At the centre of this binding site is an arginine, the only positively charged side chain in a patch made mostly of leucines, valines, tyrosines and small polar groups. It belongs to a DUF86 domain-containing protein from Geobacter sp. FeAm09, and the binder set against it is an 84-residue minibinder. Nothing here was measured: the structures are models, and each change in binding reflects how a structure prediction model rated that variant's interface.

Target sequence: MECKEEIRRYFDELIALGELVLATKQSPDTPAIGDFVLEPRITYVWVTHVQNLLVKVFGAESAYYENFSYLIGRELTFMPMLRAQELLKSARDSFLPESSVQGYQT

Starting binder sequence: QKVVGAEADIEDDRRHIIAIQRDDGSYSNYDVDLSIASFLTFLLYVLKAEEKGKDAEKVAKKLLKLAENGKFSEEAAEEVLEEN

The predicted pose of the binder on its target:
Amino acid sequence: MECKEEIRRYFDELIALGELVLATKQSPDTPAIGDFVLEPRITYVWVTHVQNLLVKVFGAESAYYENFSYLIGRELTFMPMLRAQELLKSARDSFLPESSVQGYQT
Amino acid sequence: QKVVGAEADIEDDRRHIIAIQRDDGSYSNYDVDLSIASFLTFLLYVLKAEEKGKDAEKVAKKLLKLAENGKFSEEAAEEVLEEN
């Protein structure tokens, strides 16, 4: 069983790596897409790891996993990826509140 | 040559696979045992070799050897890319 510190590090690592995914943005070859595109192979690996984490922490029937899967199940371009990154940050913050309450917040 | 797939294992966050297709249509899968961060760096440098028209499979094999020897780093990956 992973301890809370280990899970927190996994969240933090994937959030930082989400910035790498966003940094792969490029103008689309097909102007009708209407958004920047991302490098698909790097993006797919990141998505897989985030899905694994969300299932492990919250379960496959959780709102976090379902909402993340919805965002990535459509066309995964720059704007949906920004929203997925913010959802991942929200999931991390939700995971920690019980064990992190001792004066963290100001 | 080009990277045609990259996969991650659902249960082991260090287990990754990279698939590289050759000009004749054949391809190979390579198992990569690296942290998530190191694997994304690995993949980035193989993709840079592909973009520059270099031998992406040769670069991937050299990076894999570094990973197997515990010597993978971004600095080492950049040297491999520049030398090949």

The arginine is the target's R41. In the starting model, the binder's E50 formed a salt bridge with it, and the backbone of the binder's V3 hydrogen-bonded to it. E50 lies on the binder's first helix, which also laid I36, A37, F39, L40, L43, L44 and L47 against the target's Y10, L14, L17, L20, I42 and V45. From the strands, A8 packed on the target's T48 and H49, and H16 hydrogen-bonded to H49. This design was the first baseline.

The first mutant was E7G/D13E. On the binder's first strand, E7 lay lightly against the target's Y44 and V45; D13, in a loop, was just within reach of Y10 and H49. Where E7G/D13E was made, this binder's predicted affinity climbed, and the mutant became the baseline. Both new residues kept the same light contacts. Removing a charge beside V45 may have helped, but the pair was not separated.

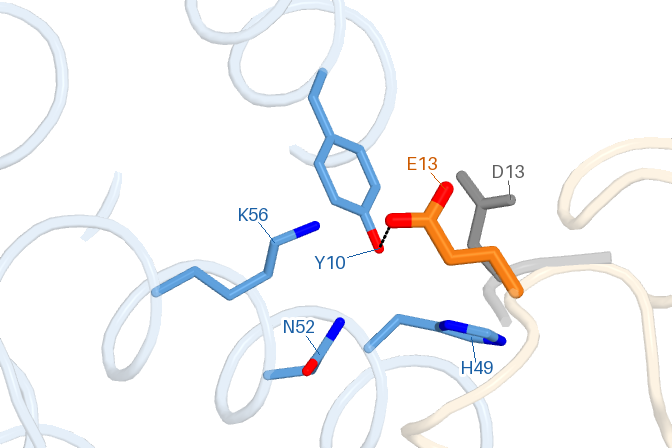
Close-up of D13E, with the old side chain in gray, the new one in orange and the target's Y10, H49, N52 and K56 in blue. These views use one predicted model apiece and draw its polar contacts as dashes; the discussion ignores those that don't recur across predictions.

The next mutant was I10S/L47V. I10, in a loop, packed on the target's N52, while L47, on the helix, packed on E39, R41 and I42. It would seem that I10S/L47V left predicted affinity for the target higher, so both mutations were kept. S10 touched N52 only lightly, but the backbone of the neighboring D9 now hydrogen-bonded to N52. V47 kept E39 alone, and V3 and L43 no longer packed on R41. A polar serine may suit N52 better than isoleucine did, though the model cannot say which mutation mattered.

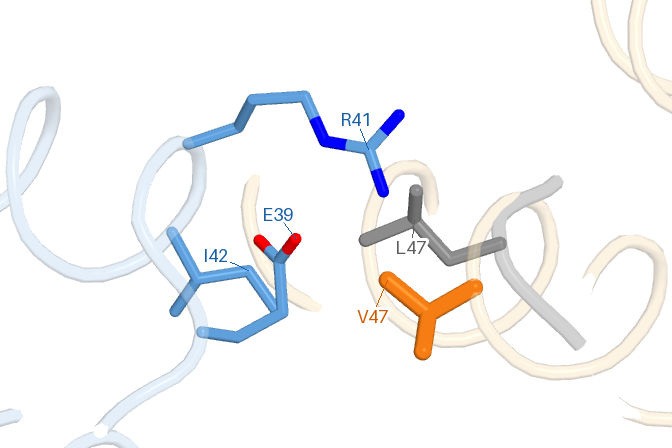
Close-up of L47V beside the target's E39, R41 and I42.

A8R/S10A followed. A8 packed on the target's T48 and H49, and S10 sat lightly by N52. Now, when it came to A8R/S10A, predicted binding to the target got worse, and the baseline stood. R8 still packed on T48 and H49, and A10 still grazed N52, but the D9 backbone hydrogen bond to N52 was gone, and I36 had exchanged L14 for the target's E13. The lost hydrogen bond may be part of the cost.

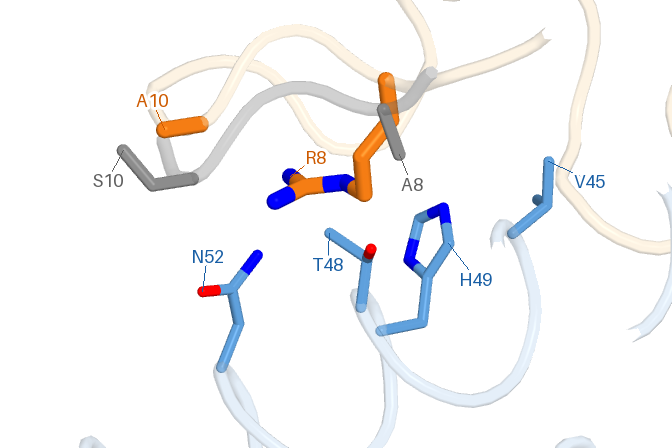
Close-up of A8R and S10A near the target's V45, T48, H49 and N52.

In E13I/H16Q, the binder's E13 had only brushed the target's Y10 and H49, whereas H16, on the second strand, packed on H49 and hydrogen-bonded to it. Where E13I/H16Q was made, this binder's predicted affinity fell a long way, and the baseline was unchanged. The model no longer placed the binder reliably, so no new contacts can be read. One possible reason is that isoleucine put a greasy side chain where a charged one had been.

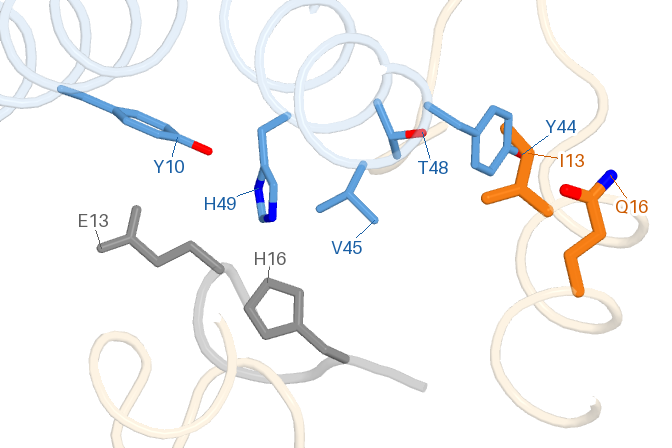
Close-up of E13I and H16Q, laid onto the earlier design's pose, with the target's Y10, Y44, V45, T48 and H49.

A37I/L43K changed two helix positions: A37 packed on the target's L17, and L43 on I42. It would seem that A37I/L43K left predicted affinity for the target far lower, and neither mutation was kept. Again the predicted placement was too uncertain to interpret. Lysine's charge is a poor match for the greasy I42, which may have contributed.

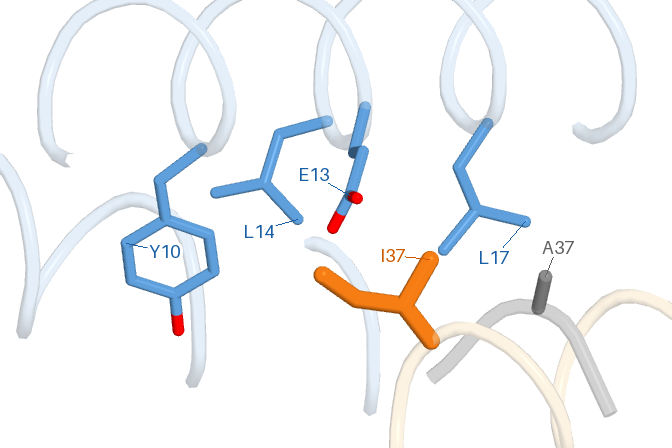
Close-up of A37I near the target's Y10, E13, L14 and L17.

A37I was then made alone, at the same alanine resting on L17. Now, when it came to A37I, predicted binding to the target got worse, though not by the large margin seen with L43K alongside; the baseline stayed. I37 still packed on L17 and now also on the target's E13. A bulky greasy side chain against a charged one is a plausible reason.

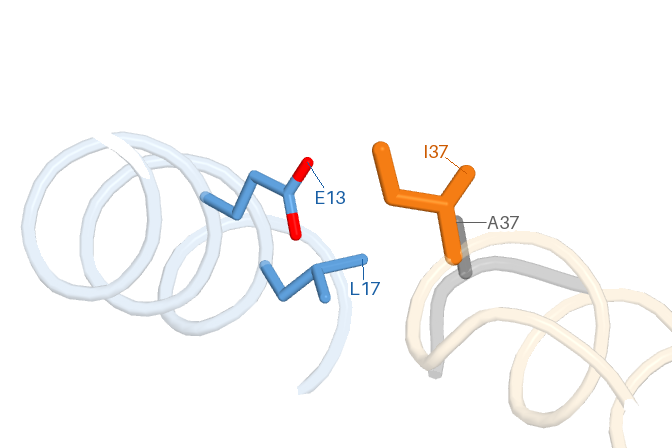
Close-up of A37I beside the target's E13 and L17.

G25Y lay away from the interface, on the third strand, where G25 had no steady contact with the target. Where G25Y was made, this binder's predicted affinity dropped sharply, and glycine was retained. Y25 made no steady contact either, so the interface does not explain the fall; the large side chain may have disturbed the binder itself.

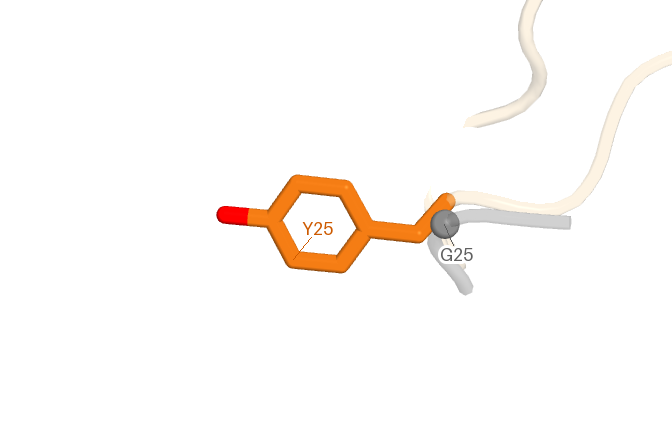
Close-up of G25Y, with no target residue close enough to be drawn.

V47I enlarged the helix side chain that packed on the target's E39. It would seem that V47I left predicted affinity for the target lower, so V47 remained in the baseline. Yet I47 packed on E39, R41 and I42, and V3 and L43 packed on R41 once more, while L40 lost I42. More contact did not bring better predicted binding, and the contacts do not show why.

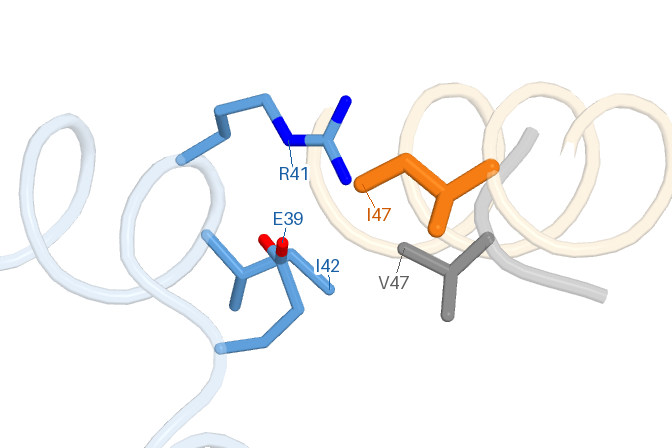
Close-up of V47I with the target's E39, R41 and I42.

A6V/E50K paired a strand with the helix. A6 lay lightly against the target's R41, Y44 and V45, and E50 held its salt bridge with R41. Now, when it came to A6V/E50K, predicted binding to the target got much worse, and the baseline stood. The model gave no dependable placement. E50K set a positive charge against the positive R41, a likely contributor, though A6V was changed too.

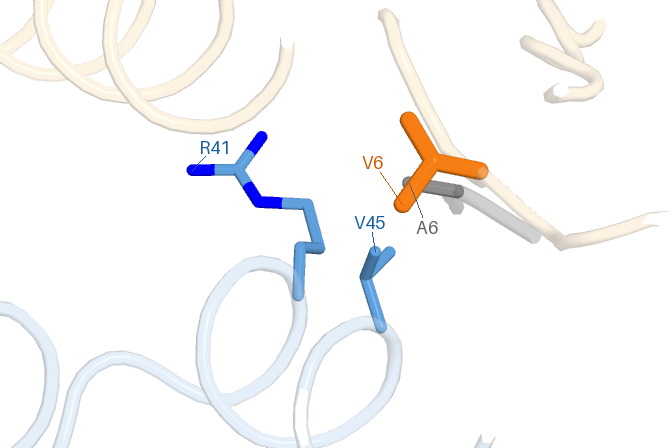
Close-up of A6V, laid onto the earlier design's pose, with the target's R41 and V45.

A37N returned to the alanine on L17, this time with a polar side chain. Where A37N was made, this binder's predicted affinity was about preserved, and without a gain the mutation was not carried forward. N37 still packed on L17. The binder's E13 gained a salt bridge with the target's R9 but also came close to the target's own E13, so attraction and repulsion may have offset each other.

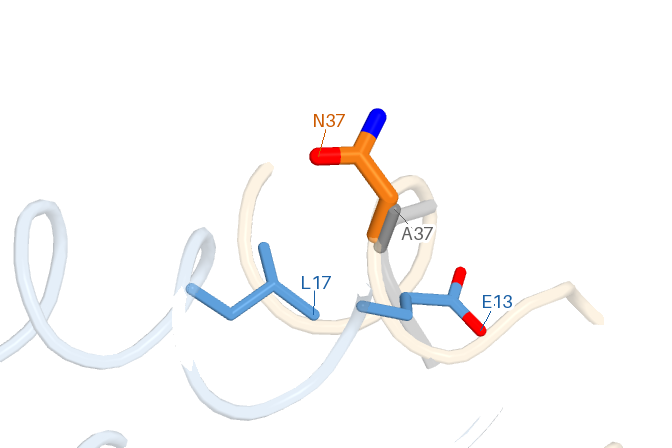
Close-up of A37N beside the target's E13 and L17.

D31N changed a third-strand residue that had no steady contact with the target. It would seem that D31N left predicted affinity for the target higher, and N31 joined the baseline. N31 made no steady contact either, so the reason does not show at the interface. The mutation did remove one negative charge.

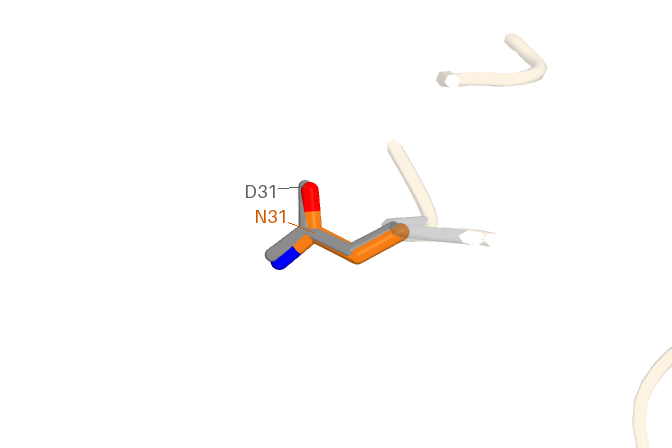
Close-up of D31N, with no target residue close enough to be drawn.

E13V/E50M removed two negative charges. In this baseline the binder's E13 lay near the target's like-charged E13, while E50 kept its salt bridge with R41. Now, when it came to E13V/E50M, predicted binding to the target got far worse, and both glutamates stayed. No trustworthy pose came with the mutant. Methionine cannot form a salt bridge with R41, which may account for some of the loss.

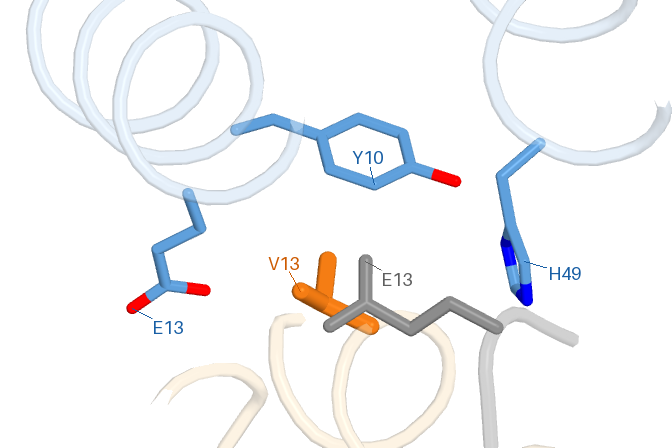
Close-up of E13V near the target's Y10, E13 and H49.

H16L tested the second-strand histidine alone, the residue that packed on and hydrogen-bonded to the target's H49. Where H16L was made, this binder's predicted affinity fell steeply, and H16 was kept. The predicted pose was again unreliable. Leucine's side chain cannot hydrogen-bond, so losing that link to H49 is a reasonable explanation.

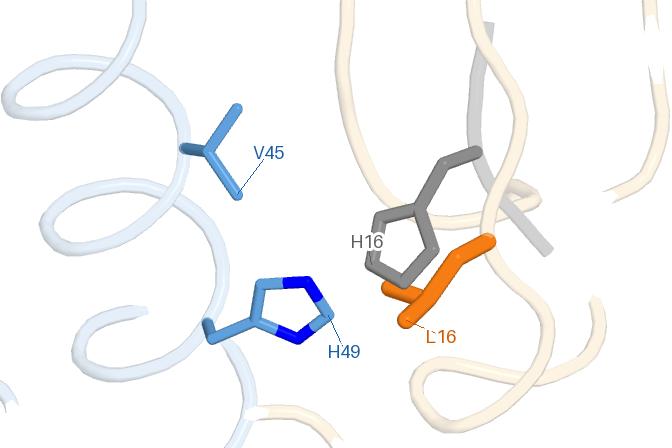
Close-up of H16L with the target's V45 and H49.

A6I enlarged the small strand residue lying lightly against R41, Y44 and V45. It would seem that A6I left predicted affinity for the target much lower, and the baseline held. I6 packed firmly on all three residues, but A8 lost T48 and the D9 backbone lost its hydrogen bond to N52. The larger side chain may have displaced its neighbors.

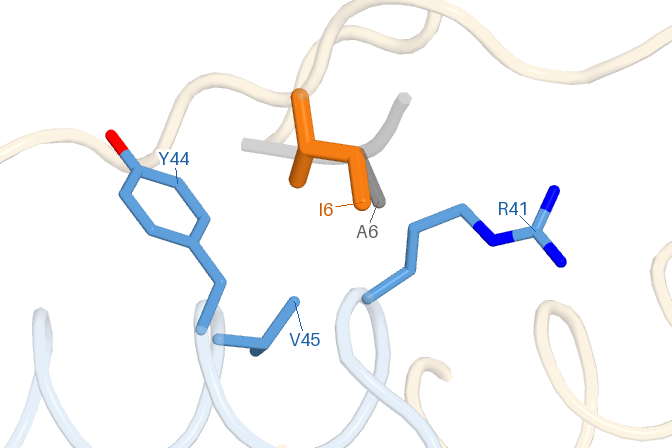
Close-up of A6I against the target's R41, Y44 and V45.

G7F/L43Y introduced two aromatic rings. G7 lightly touched the target's Y44 and V45, and L43 packed on I42. Now, when it came to G7F/L43Y, predicted binding to the target got far worse, and neither ring was kept. The binder's position could not be modelled with confidence. Both replacements were much larger, so crowding is possible, but the two effects cannot be separated.

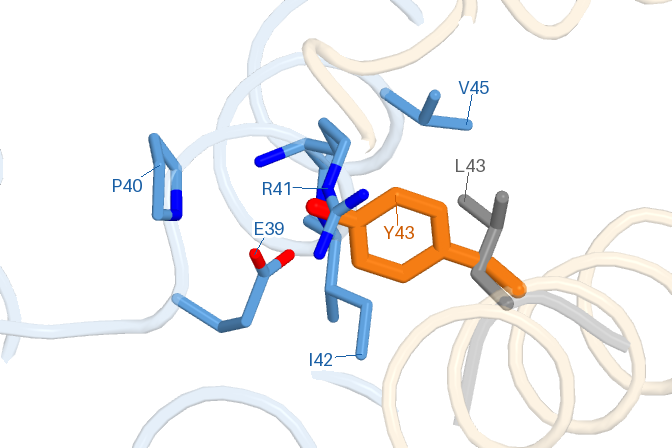
Close-up of L43Y, laid onto the earlier design's pose, with the target's E39, P40, R41, I42 and V45.

Q1N/I36K altered Q1, which hydrogen-bonded to the target's R41, and I36, which packed on Y10, L14, L17 and H49. Where Q1N/I36K was made, this binder's predicted affinity collapsed, and the baseline was unchanged. No contacts could be read from the uncertain model. A charged lysine suits that largely greasy pocket poorly, though Q1N may also have contributed.

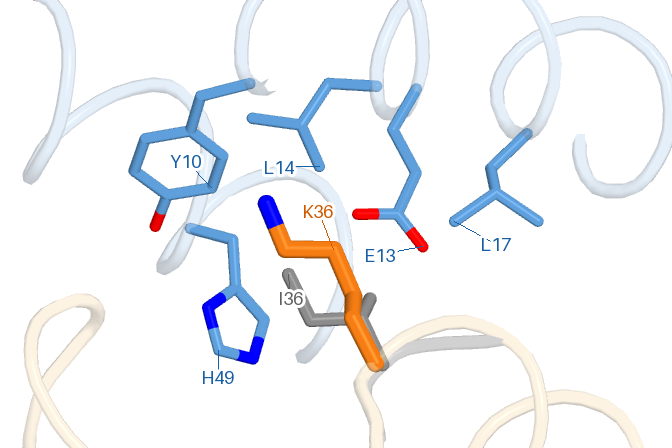
Close-up of I36K, laid onto the earlier design's pose, with the target's Y10, E13, L14, L17 and H49.

The best design was therefore the baseline carrying E7G, D13E, I10S, L47V and D31N, predicted to bind far better than the starting binder.

Final binder sequence: QKVVGAGADSEDERRHIIAIQRDDGSYSNYNVDLSIASFLTFLLYVVKAEEKGKDAEKVAKKLLKLAENGKFSEEAAEEVLEEN

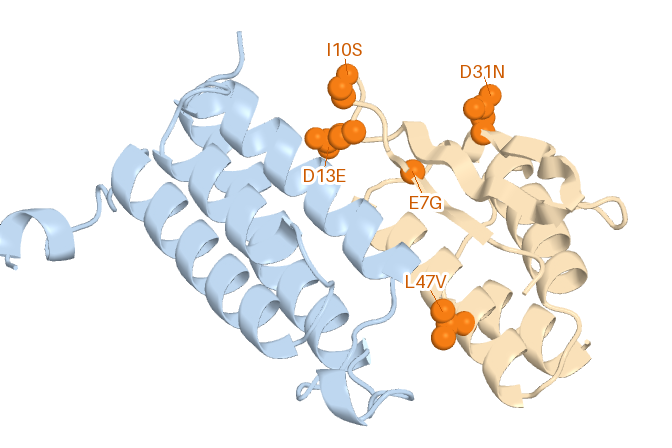
The whole final complex, with the target in pale blue, the binder in pale orange and the side chains that differ from the start as orange spheres.

What this target appears to want, as far as the predictions go, is a greasy helix framed by a few precise polar contacts. The helix supplies I36 for Y10, L14 and L17, L40 for L17, L20, I42 and V45, and L43 and L44 for I42; the mutants that put lysine at 36 or 43 did far worse, though each carried a second mutation. At 37, facing L17, the predictions favor a small residue: alanine and asparagine came out about equal, and isoleucine worse. At 47, valine was favored over isoleucine despite making fewer contacts.

Around that core, R41 calls for a negative partner, and E50 fills the role; both mutants that lost it fell far, again with other changes present. H49 is best met by H16, since leucine alone was very costly. On the first strand, A6 should stay small, and the backbone of D9 should stay free to hydrogen-bond to N52, a contact missing from two of the weaker mutants. Away from the interface, G25 is best left alone, while N31 is favored over aspartate for reasons the contacts do not reveal. The thing to avoid most is added bulk for its own sake: at 6, 37 and 47, larger side chains gained contacts, yet predicted binding weakened.